The target was the protein archease from Methanonatronarchaeia, possibly represented here by a single domain. The binder was an 83-residue minibinder with three helices.

Target sequence: MKKFKFLEHTADAQFIAYGRTIEEAFENVGLATFEAMLNTDRIDLEEKIEIDLHAQQIEELVYEWLSELIFLFSANNIVFNKFDVNIDRDEDGFKLSGSILGEKIDMEKHKIHTEVKAPTYHGLSVKQNDFFEIKVLLDT

Starting binder sequence: SPFRRRRFARRFARYVRILASRDPEELEAFYDYLADQARHVERQLREARRSGGSEREYEFLQRDLELLLEAMRYVREAIEARR

The two are predicted to dock like this:
């Protein structure tokens, strides 16, 4: 099963990420977000960051997931290519606990061609048919 | 709402290192980042109004904007405390 597919968009990056589980789909959202900016094969696993998030709705959790990844990229100058995510439901919504791995940006090594600034809530969707599909629009 | 305050506490905690540093340049860069994010959320709210966005979309974006503006106030207070 493919991990994600970029869609045609005039100004921004848009994709659908896939997963057999919701966790796998979130992991592939993370990977696609960085693939929009660079070849993720160029990223080594030198640093590990733990993430804990909570949201009332699953679409909001996707938005918060992307916001955290983009913040770490923008403010801490880190790129990632491995994502381990666990998602549980509690009385107030959904909780994500995750480990993400990557390294500090090296401009000559990584050759970042696009900077993702933020996720966009419009058109963001989580669907489950035979598998999970998460549609994302990124502000670039 | 109690949920919004818990979301703020979790989101705010993620940035504790930056706030604790009290480095003026880091604090100002963080403020600018939050301001950019707030402007992005405001653009989304305007677009949702024009295109007839859902009530859920409005509610989420308004909550997110409120959290960003509150975080900006805390960072501004930290900047001013160092002057």
């Amino acid at each position: 099963m493919k991990k994600f597919k970029f869609l045609e968009h005039t100004a921004d990056a848009q994709f659908i990420a896939y997963g057999r589980t919701i966790e796998e789909a979130f992991e592939n959202v993370g990977l696609a977000t960085f693939e929009a900016m660079l070849n993720t094969d160029r990223i080594d696993l030198e640093e590990k960051i733990e993430i804990d998030l909570h949201a009332q709705q699953i679409e909001e959790l996707v938005y918060e997931w992307l916001s955290e990844l983009i913040f770490l990229f923008s403010a801490n100058n880190i790129v990632f290519n491995k994502f381990d995510v666990n998602i549980d439901r509690d009385e107030d919504g959904f909780k994500l606990s995750g480990s993400i791995l990557g390294e500090k940006i090296d401009m000559e090594k990584h050759k970042i061609h696009t900077e993702v600034k933020a996720p966009t809530y419009h058109g963001l969707s989580v669907k489950q048919n035979d598998f999970f599909e998460i549609k994302v629009l990124l502000d670039t | 709402s109690p949920f919004r305050r818990r979301r703020f506490a979790r989101r705010f905690a993620r940035y504790v290192r930056i706030l604790a540093s009290r480095d003026p340049e880091e604090l100002e860069a963080f403020y600018d980042y939050l301001a950019d994010q707030a402007r992005h959320v405001e653009r989304q709210l305007r677009e949702a109004r024009r295109s007839g966005g859902s009530e859920r979309e409005y509610e989420f974006l308004q909550r997110d904007l409120e959290l960003l503006l509150e975080a900006m106030r805390y960072v501004r207070e930290a900047i001013e405390a160092r002057r």

The site on the target comprised a helical face running from Glu60 to Asn76, flanked on one side by the strand and loop residues Asp52 to Gln57, Asp92 and Gly93, and on the other by Lys117 to His122 and Asp139. All structures and outcomes below are unverified predictions from a structural model, with nothing measured. Mutations always refer to the binder, and each candidate was made from, and compared with, the running best.

## Candidate 1

Ser1Asn left predicted binding essentially unchanged. At the binder's N-terminus, serine had no stable contact and asparagine only grazed target Gln56. Binder Phe3 gained packing against target Asp92, but the starting design remained the running best.

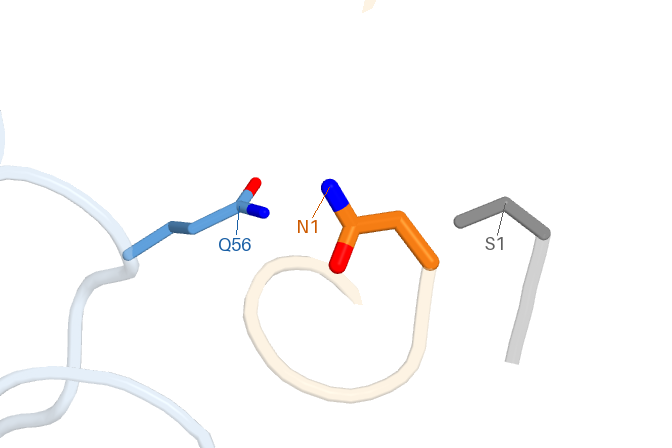
Ser1Asn beside target Gln56, with the old side chain in gray, the new one in orange and target residues in blue. Here and below, any dashes link polar atoms that lie close in one sampled model; the text goes by what most predictions agree on, which may be fewer bonds.

## Candidate 2

Arg10Ile + Arg56Phe was predicted to bind far worse and was discarded. Arg10, in helix 1, had lightly touched target Leu53 and His54, while Arg56, in helix 3, had rested against target Gln57. Removing positive charge near an acidic surface may have been costly, but no reliable pose emerged to show which mutation mattered.

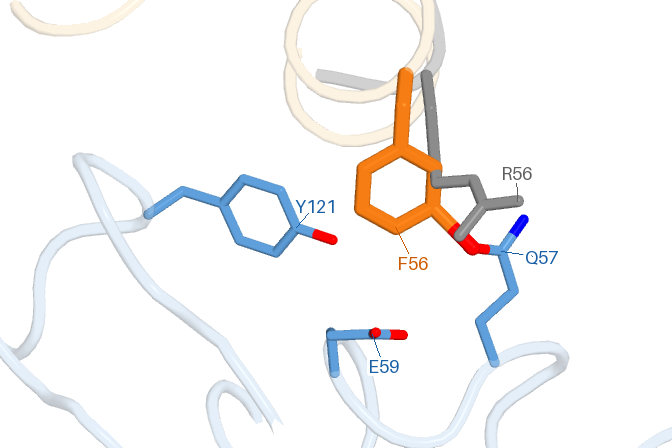
Arg56Phe with target Gln57, Glu59 and Tyr121.

## Candidate 3

With Arg14Ser + Gln44Trp + Arg63Gln, predicted affinity decreased sharply. Binder Arg14 and Arg63 had formed salt bridges with target Glu68 and Glu60, respectively. Gln44, in helix 2, had hydrogen-bonded to target Tyr63 and the Tyr121 backbone. Polar contacts on all three helices were thus altered together, and the complex could not be modelled with confidence, leaving the cause unresolved. The starting design was retained.

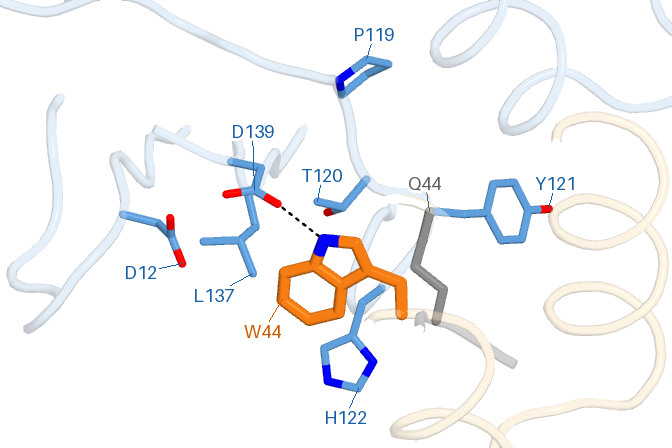
Gln44Trp among target Pro119, Thr120, Tyr121, His122 and Asp139.

## Candidate 4

Arg6Glu + His40Ser was predicted to bind better and became the running best. In helix 1, Arg6 had only brushed target Asp92, whereas glutamate hydrogen-bonded to target His54. In helix 2, His40 had packed on target Ala118 and Asp139 and hydrogen-bonded to Asp139 and the Pro119 backbone; serine scarcely reached them.

Binder Arg11 also gained a salt bridge with target Glu64, and Arg7 and Arg10 gained packing, although the contacts of binder Tyr15 with target Phe71 and binder Gln44 with target Tyr63 were lost. Helix 1 may have seated better, but neither mutation could be credited alone.

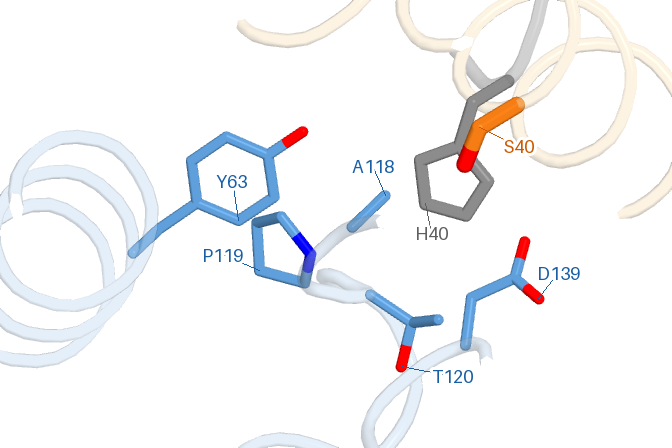
His40Ser facing target Ala118, Pro119 and Asp139.

## Candidate 5

Gln37Asn reduced predicted binding and was not kept. From helix 2, glutamine had hydrogen-bonded to the backbone of target Lys117. Asparagine carries the same amide on a side chain one methylene shorter and made only glancing contact, suggesting that reach mattered. The hydrogen bond from binder Glu6 to target His54 was also lost.

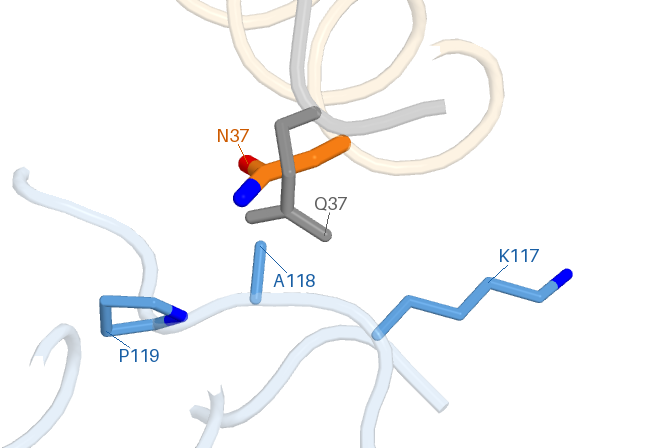
Gln37Asn beside target Lys117, Ala118 and Pro119.

## Candidate 6

Predicted affinity decreased with Phe3His + Gln37Leu, so the running best stood. Phe3, early in helix 1, had lain across target His54, Ala55 and Gln56, whereas the smaller, more polar histidine packed against target Asp92 instead. Leu37 packed on target Ala118 but could not hydrogen-bond to the Lys117 backbone. Both replacements of Gln37 had therefore lost that bond, although the mutation at position 3 may also have contributed here.

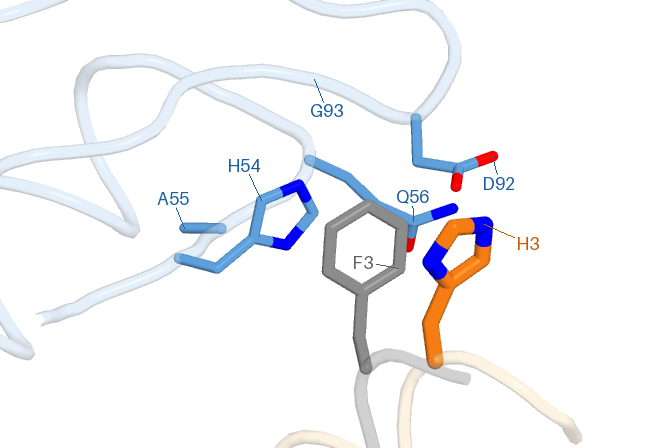
Phe3His with target His54, Ala55, Gln56 and Asp92.

## Candidate 7

Arg14Gln improved predicted binding and was carried forward. This helix 1 position exchanged a salt bridge with target Glu68 for a hydrogen bond to the same residue and kept its packing on target Phe71. Binder Tyr15 regained contact with Phe71. A shorter, neutral side chain may have suited the border between an acid and an aromatic ring, while easing repulsion within the arginine-rich helix.

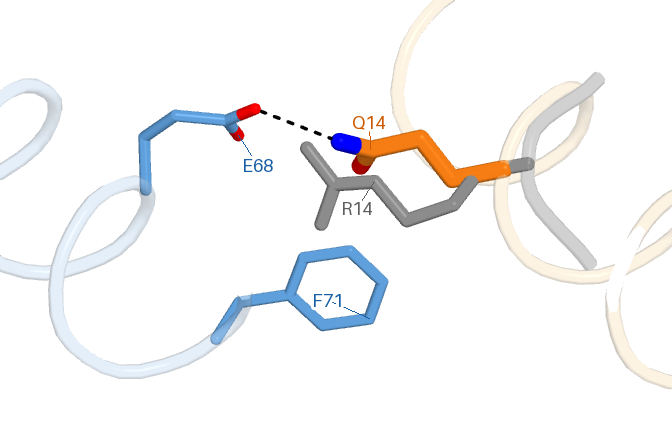
Arg14Gln between target Glu68 and Phe71.

## Candidate 8

For Ser1Asn + Pro2Lys + Arg17Glu, predicted affinity increased, giving a new running best. Pro2 had made no lasting contact, whereas lysine packed against target Asp92 and formed a salt bridge with it. Asn1 again only grazed target Gln56, and position 17 in helix 1 had no stable contact before or after. Binder Ser40 gained a hydrogen bond to target Asp139. Since Ser1Asn had earlier been neutral, Lys2 was the most plausible contributor, though it was not tested alone.

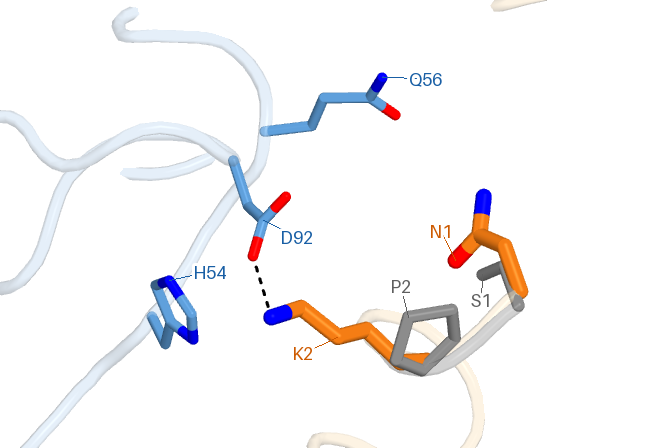
Pro2Lys and Ser1Asn near target His54, Gln56 and Asp92.

## Candidate 9

Phe3Pro + Asp64Phe was predicted to bind much worse and was not adopted. Phe3 had packed against target His54, Ala55, Gln56 and Asp92, and proline engaged none of them. In helix 3, Asp64 had hydrogen-bonded to target Tyr63, against which phenylalanine could only pack. The binder shifted on the target, and its Lys2 and Glu6 lost their bonds to target Asp92 and His54. Either mutation could have been responsible.

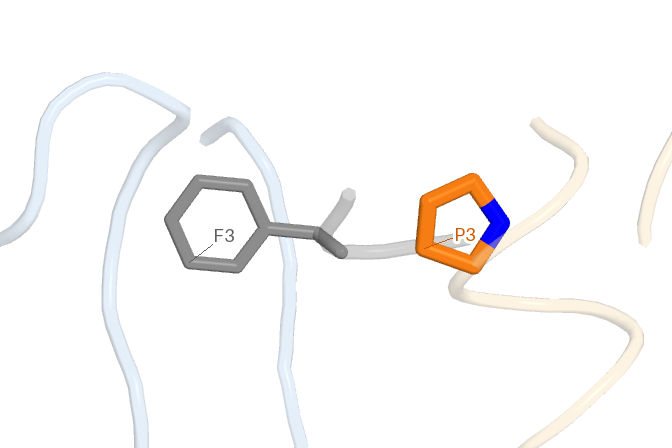
Phe3Pro, with the old binder overlaid on the new pose and no target residue close enough to be drawn.

## Candidate 10

Predicted binding was greatly reduced by Arg4Ala + Asp64Phe, and the running best was kept. Position 4 in helix 1 had no stable target contact with either side chain, while Phe64 again replaced the hydrogen bond to target Tyr63 with packing. Binder Lys2, Phe3 and Glu6 each lost contacts. This pointed toward Asp64Phe, although an indirect effect of Arg4Ala remained possible.

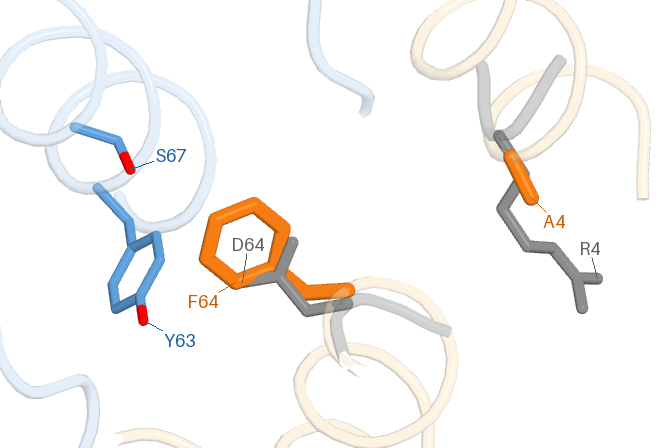
Asp64Phe and Arg4Ala, with target Tyr63 and Ser67.

## Candidate 11

Arg56His + Asp64Phe caused a large decrease in predicted affinity and was set aside. Binder Arg56 had hydrogen-bonded to target Gln56, packed on Gln57 and formed a salt bridge with Glu60. The shorter, largely neutral histidine kept the packing but offered only a hydrogen bond to Glu60. Phe64 once more lacked the bond to target Tyr63, the pose moved, and binder Lys2 lost its salt bridge.

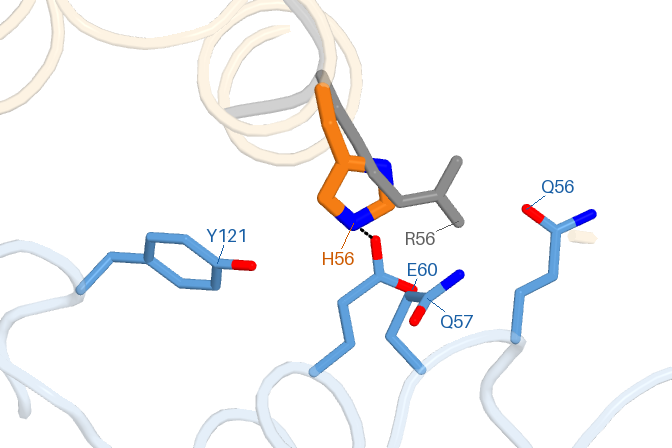
Arg56His with target Gln56, Gln57, Glu60 and Tyr121.

## Candidate 12

The combination Phe3Pro + Glu47Arg + Asp64Phe was predicted to bind far worse and was dropped. Glu47, in helix 2, had made no stable contact, whereas arginine packed on and hydrogen-bonded to target His122. That gain evidently did not offset the other changes: Pro3 left the target, Phe64 merely packed on target Tyr63, and the binder was displaced.

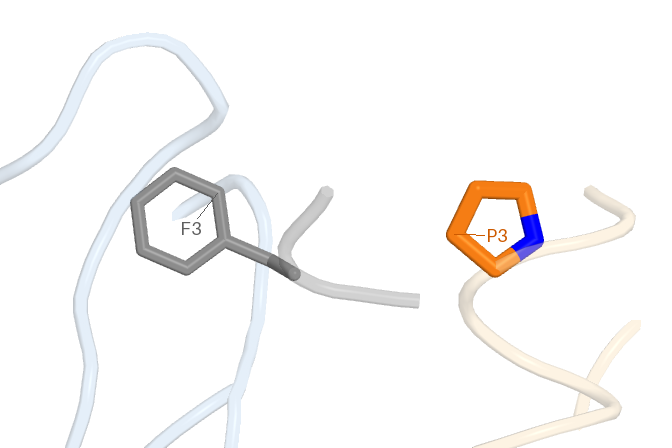
Phe3Pro after overlaying the old binder on the new pose, with no target residue near enough to show.

## Candidate 13

Predicted affinity was about the same with Arg11Lys + Glu57Met + Phe60Trp, so the running best did not change. Lys11, in helix 1, only skimmed target Glu64, with which arginine had formed a salt bridge. In helix 3, Met57 packed on target Tyr121 as glutamate had. Trp60 kept the packing on target Glu60 and Tyr63 but exchanged Tyr121 for Glu64. These positions appeared tolerant, although gains and losses may have cancelled.

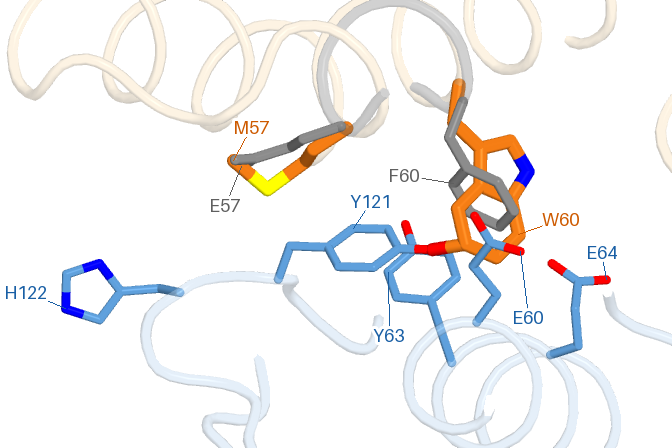
Phe60Trp and Glu57Met with target Glu60, Tyr63, Glu64 and Tyr121.

## Candidate 14

Phe3Pro + Val41Ala + Asp64Phe strongly reduced predicted binding and was not retained. Val41, in helix 2, had marginally touched target Tyr63, and alanine lost that contact. The larger changes were familiar: the Phe3 packing and Asp64 hydrogen bond disappeared, the pose shifted, and binder Lys2 and Glu6 lost their polar partners.

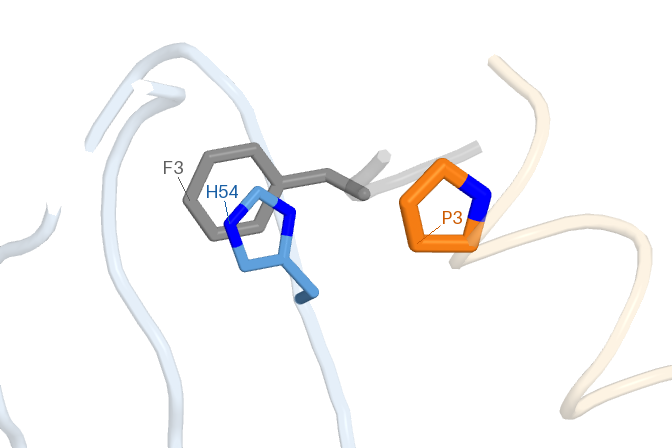
Phe3Pro near target His54, with the old binder overlaid on the new pose.

## Candidate 15

With Tyr15Phe + Asp64Phe, predicted affinity fell steeply, leaving the running best in place. Position 15 in helix 1 packed on target Phe71 with or without its hydroxyl. Phe64 again gave up the hydrogen bond to target Tyr63, and binder Lys2 lost target Asp92. Asp64Phe was never tested alone, but large losses alongside such different partners suggested that a bulky nonpolar ring was unsuitable there.

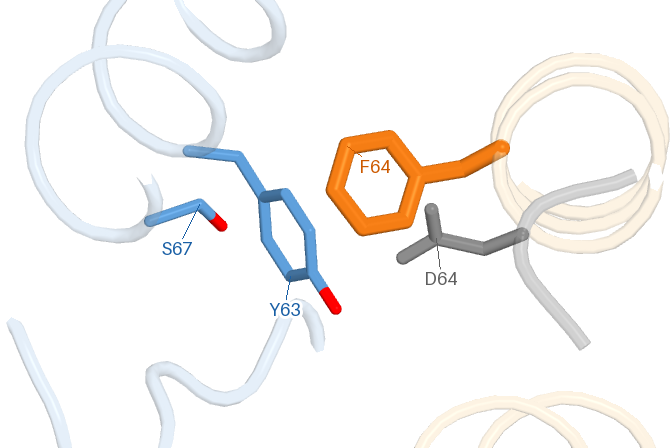
Asp64Phe beside target Tyr63 and Ser67.

## Candidate 16

Phe3Pro alone was predicted to bind far worse and was discarded. The packing on target His54, Ala55, Gln56 and Asp92 vanished, the pose changed, and binder Lys2 and Glu6 lost their bonds. This mutation was thus sufficient for a large loss, probably because it removed an aromatic anchor, and perhaps because proline also altered the first turn of helix 1.

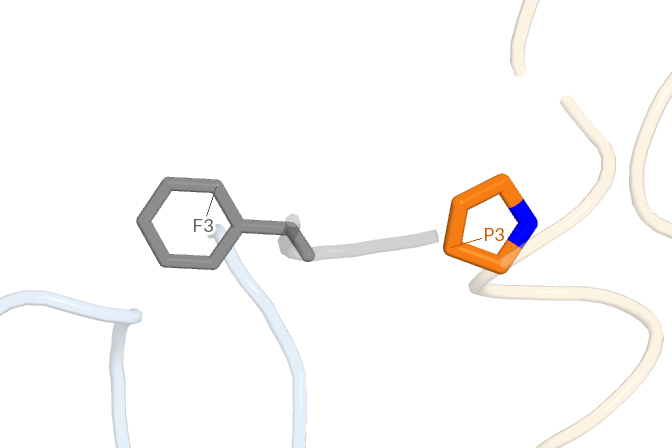
Phe3Pro with the old binder superposed on the new pose, where no target residue lies close enough to appear.

## Candidate 17

Predicted binding was much reduced for Ser21Thr + Glu47Arg + Tyr58Val, which was not kept. Positions 21 in helix 1 and 58 in helix 3 had no stable target contact before or after, and Arg47 gained packing on target His122. The contacts did not explain the result. Threonine and valine are branched at the beta carbon and may have destabilized the binder's helices.

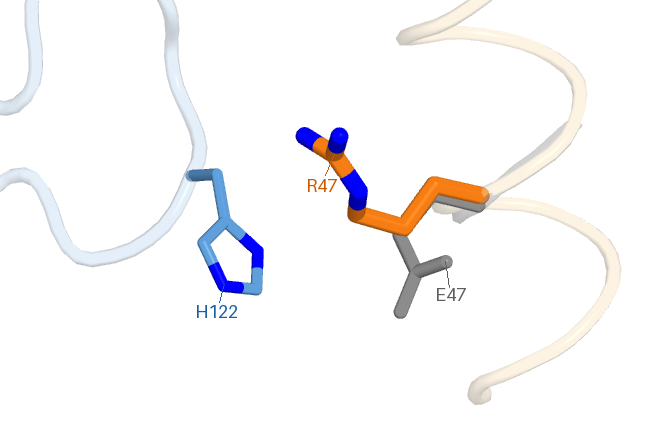
Glu47Arg beside target His122.

## Final design and interface preferences

Candidate 8 was the overall best. It carried Ser1Asn + Pro2Lys + Arg6Glu + Arg14Gln + Arg17Glu + His40Ser and was predicted to bind far better than the starting design, with a confidently modelled interface.

Final binder sequence: NKFRRERFARRFAQYVEILASRDPEELEAFYDYLADQARSVERQLREARRSGGSEREYEFLQRDLELLLEAMRYVREAIEARR

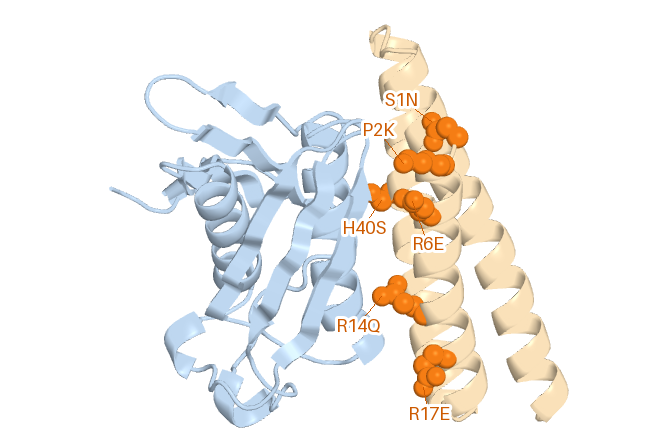
The final complex, with the target in pale blue, the binder in pale orange and side chains that differ from the start as orange spheres.

On binder helix 1, the predictions favored an aromatic Phe3 against target His54 to Gln56, flanked by a positive Lys2 for target Asp92 and a hydrogen-bonding Glu6 for His54. Binder Arg7, Arg10 and Arg11 complemented target Glu64 and Glu68, but neutral glutamine was preferred to arginine at position 14. Target Phe71 was covered by binder Gln14, Tyr15, Ile18 and Tyr33.

On helix 2, the predictions favored the reach of Gln37 toward the target Lys117 backbone. Binder Gln44 bonded to the backbone of target Pro119 and Tyr121, and binder Ser40 and Arg43 to target Asp139. On helix 3, the favored design had a positive Arg56 for target Glu60, an aromatic residue at position 60 against target Tyr63, and a small, polar Asp64 hydrogen-bonded to the same tyrosine. Many of these assignments rested on modelled contacts or combined mutations.

The predictions argued most directly against proline at binder position 3 and a shortened amide at 37, and by repeated association against phenylalanine at 64. They also favored caution in stripping several polar contacts at once or changing helical positions away from the interface.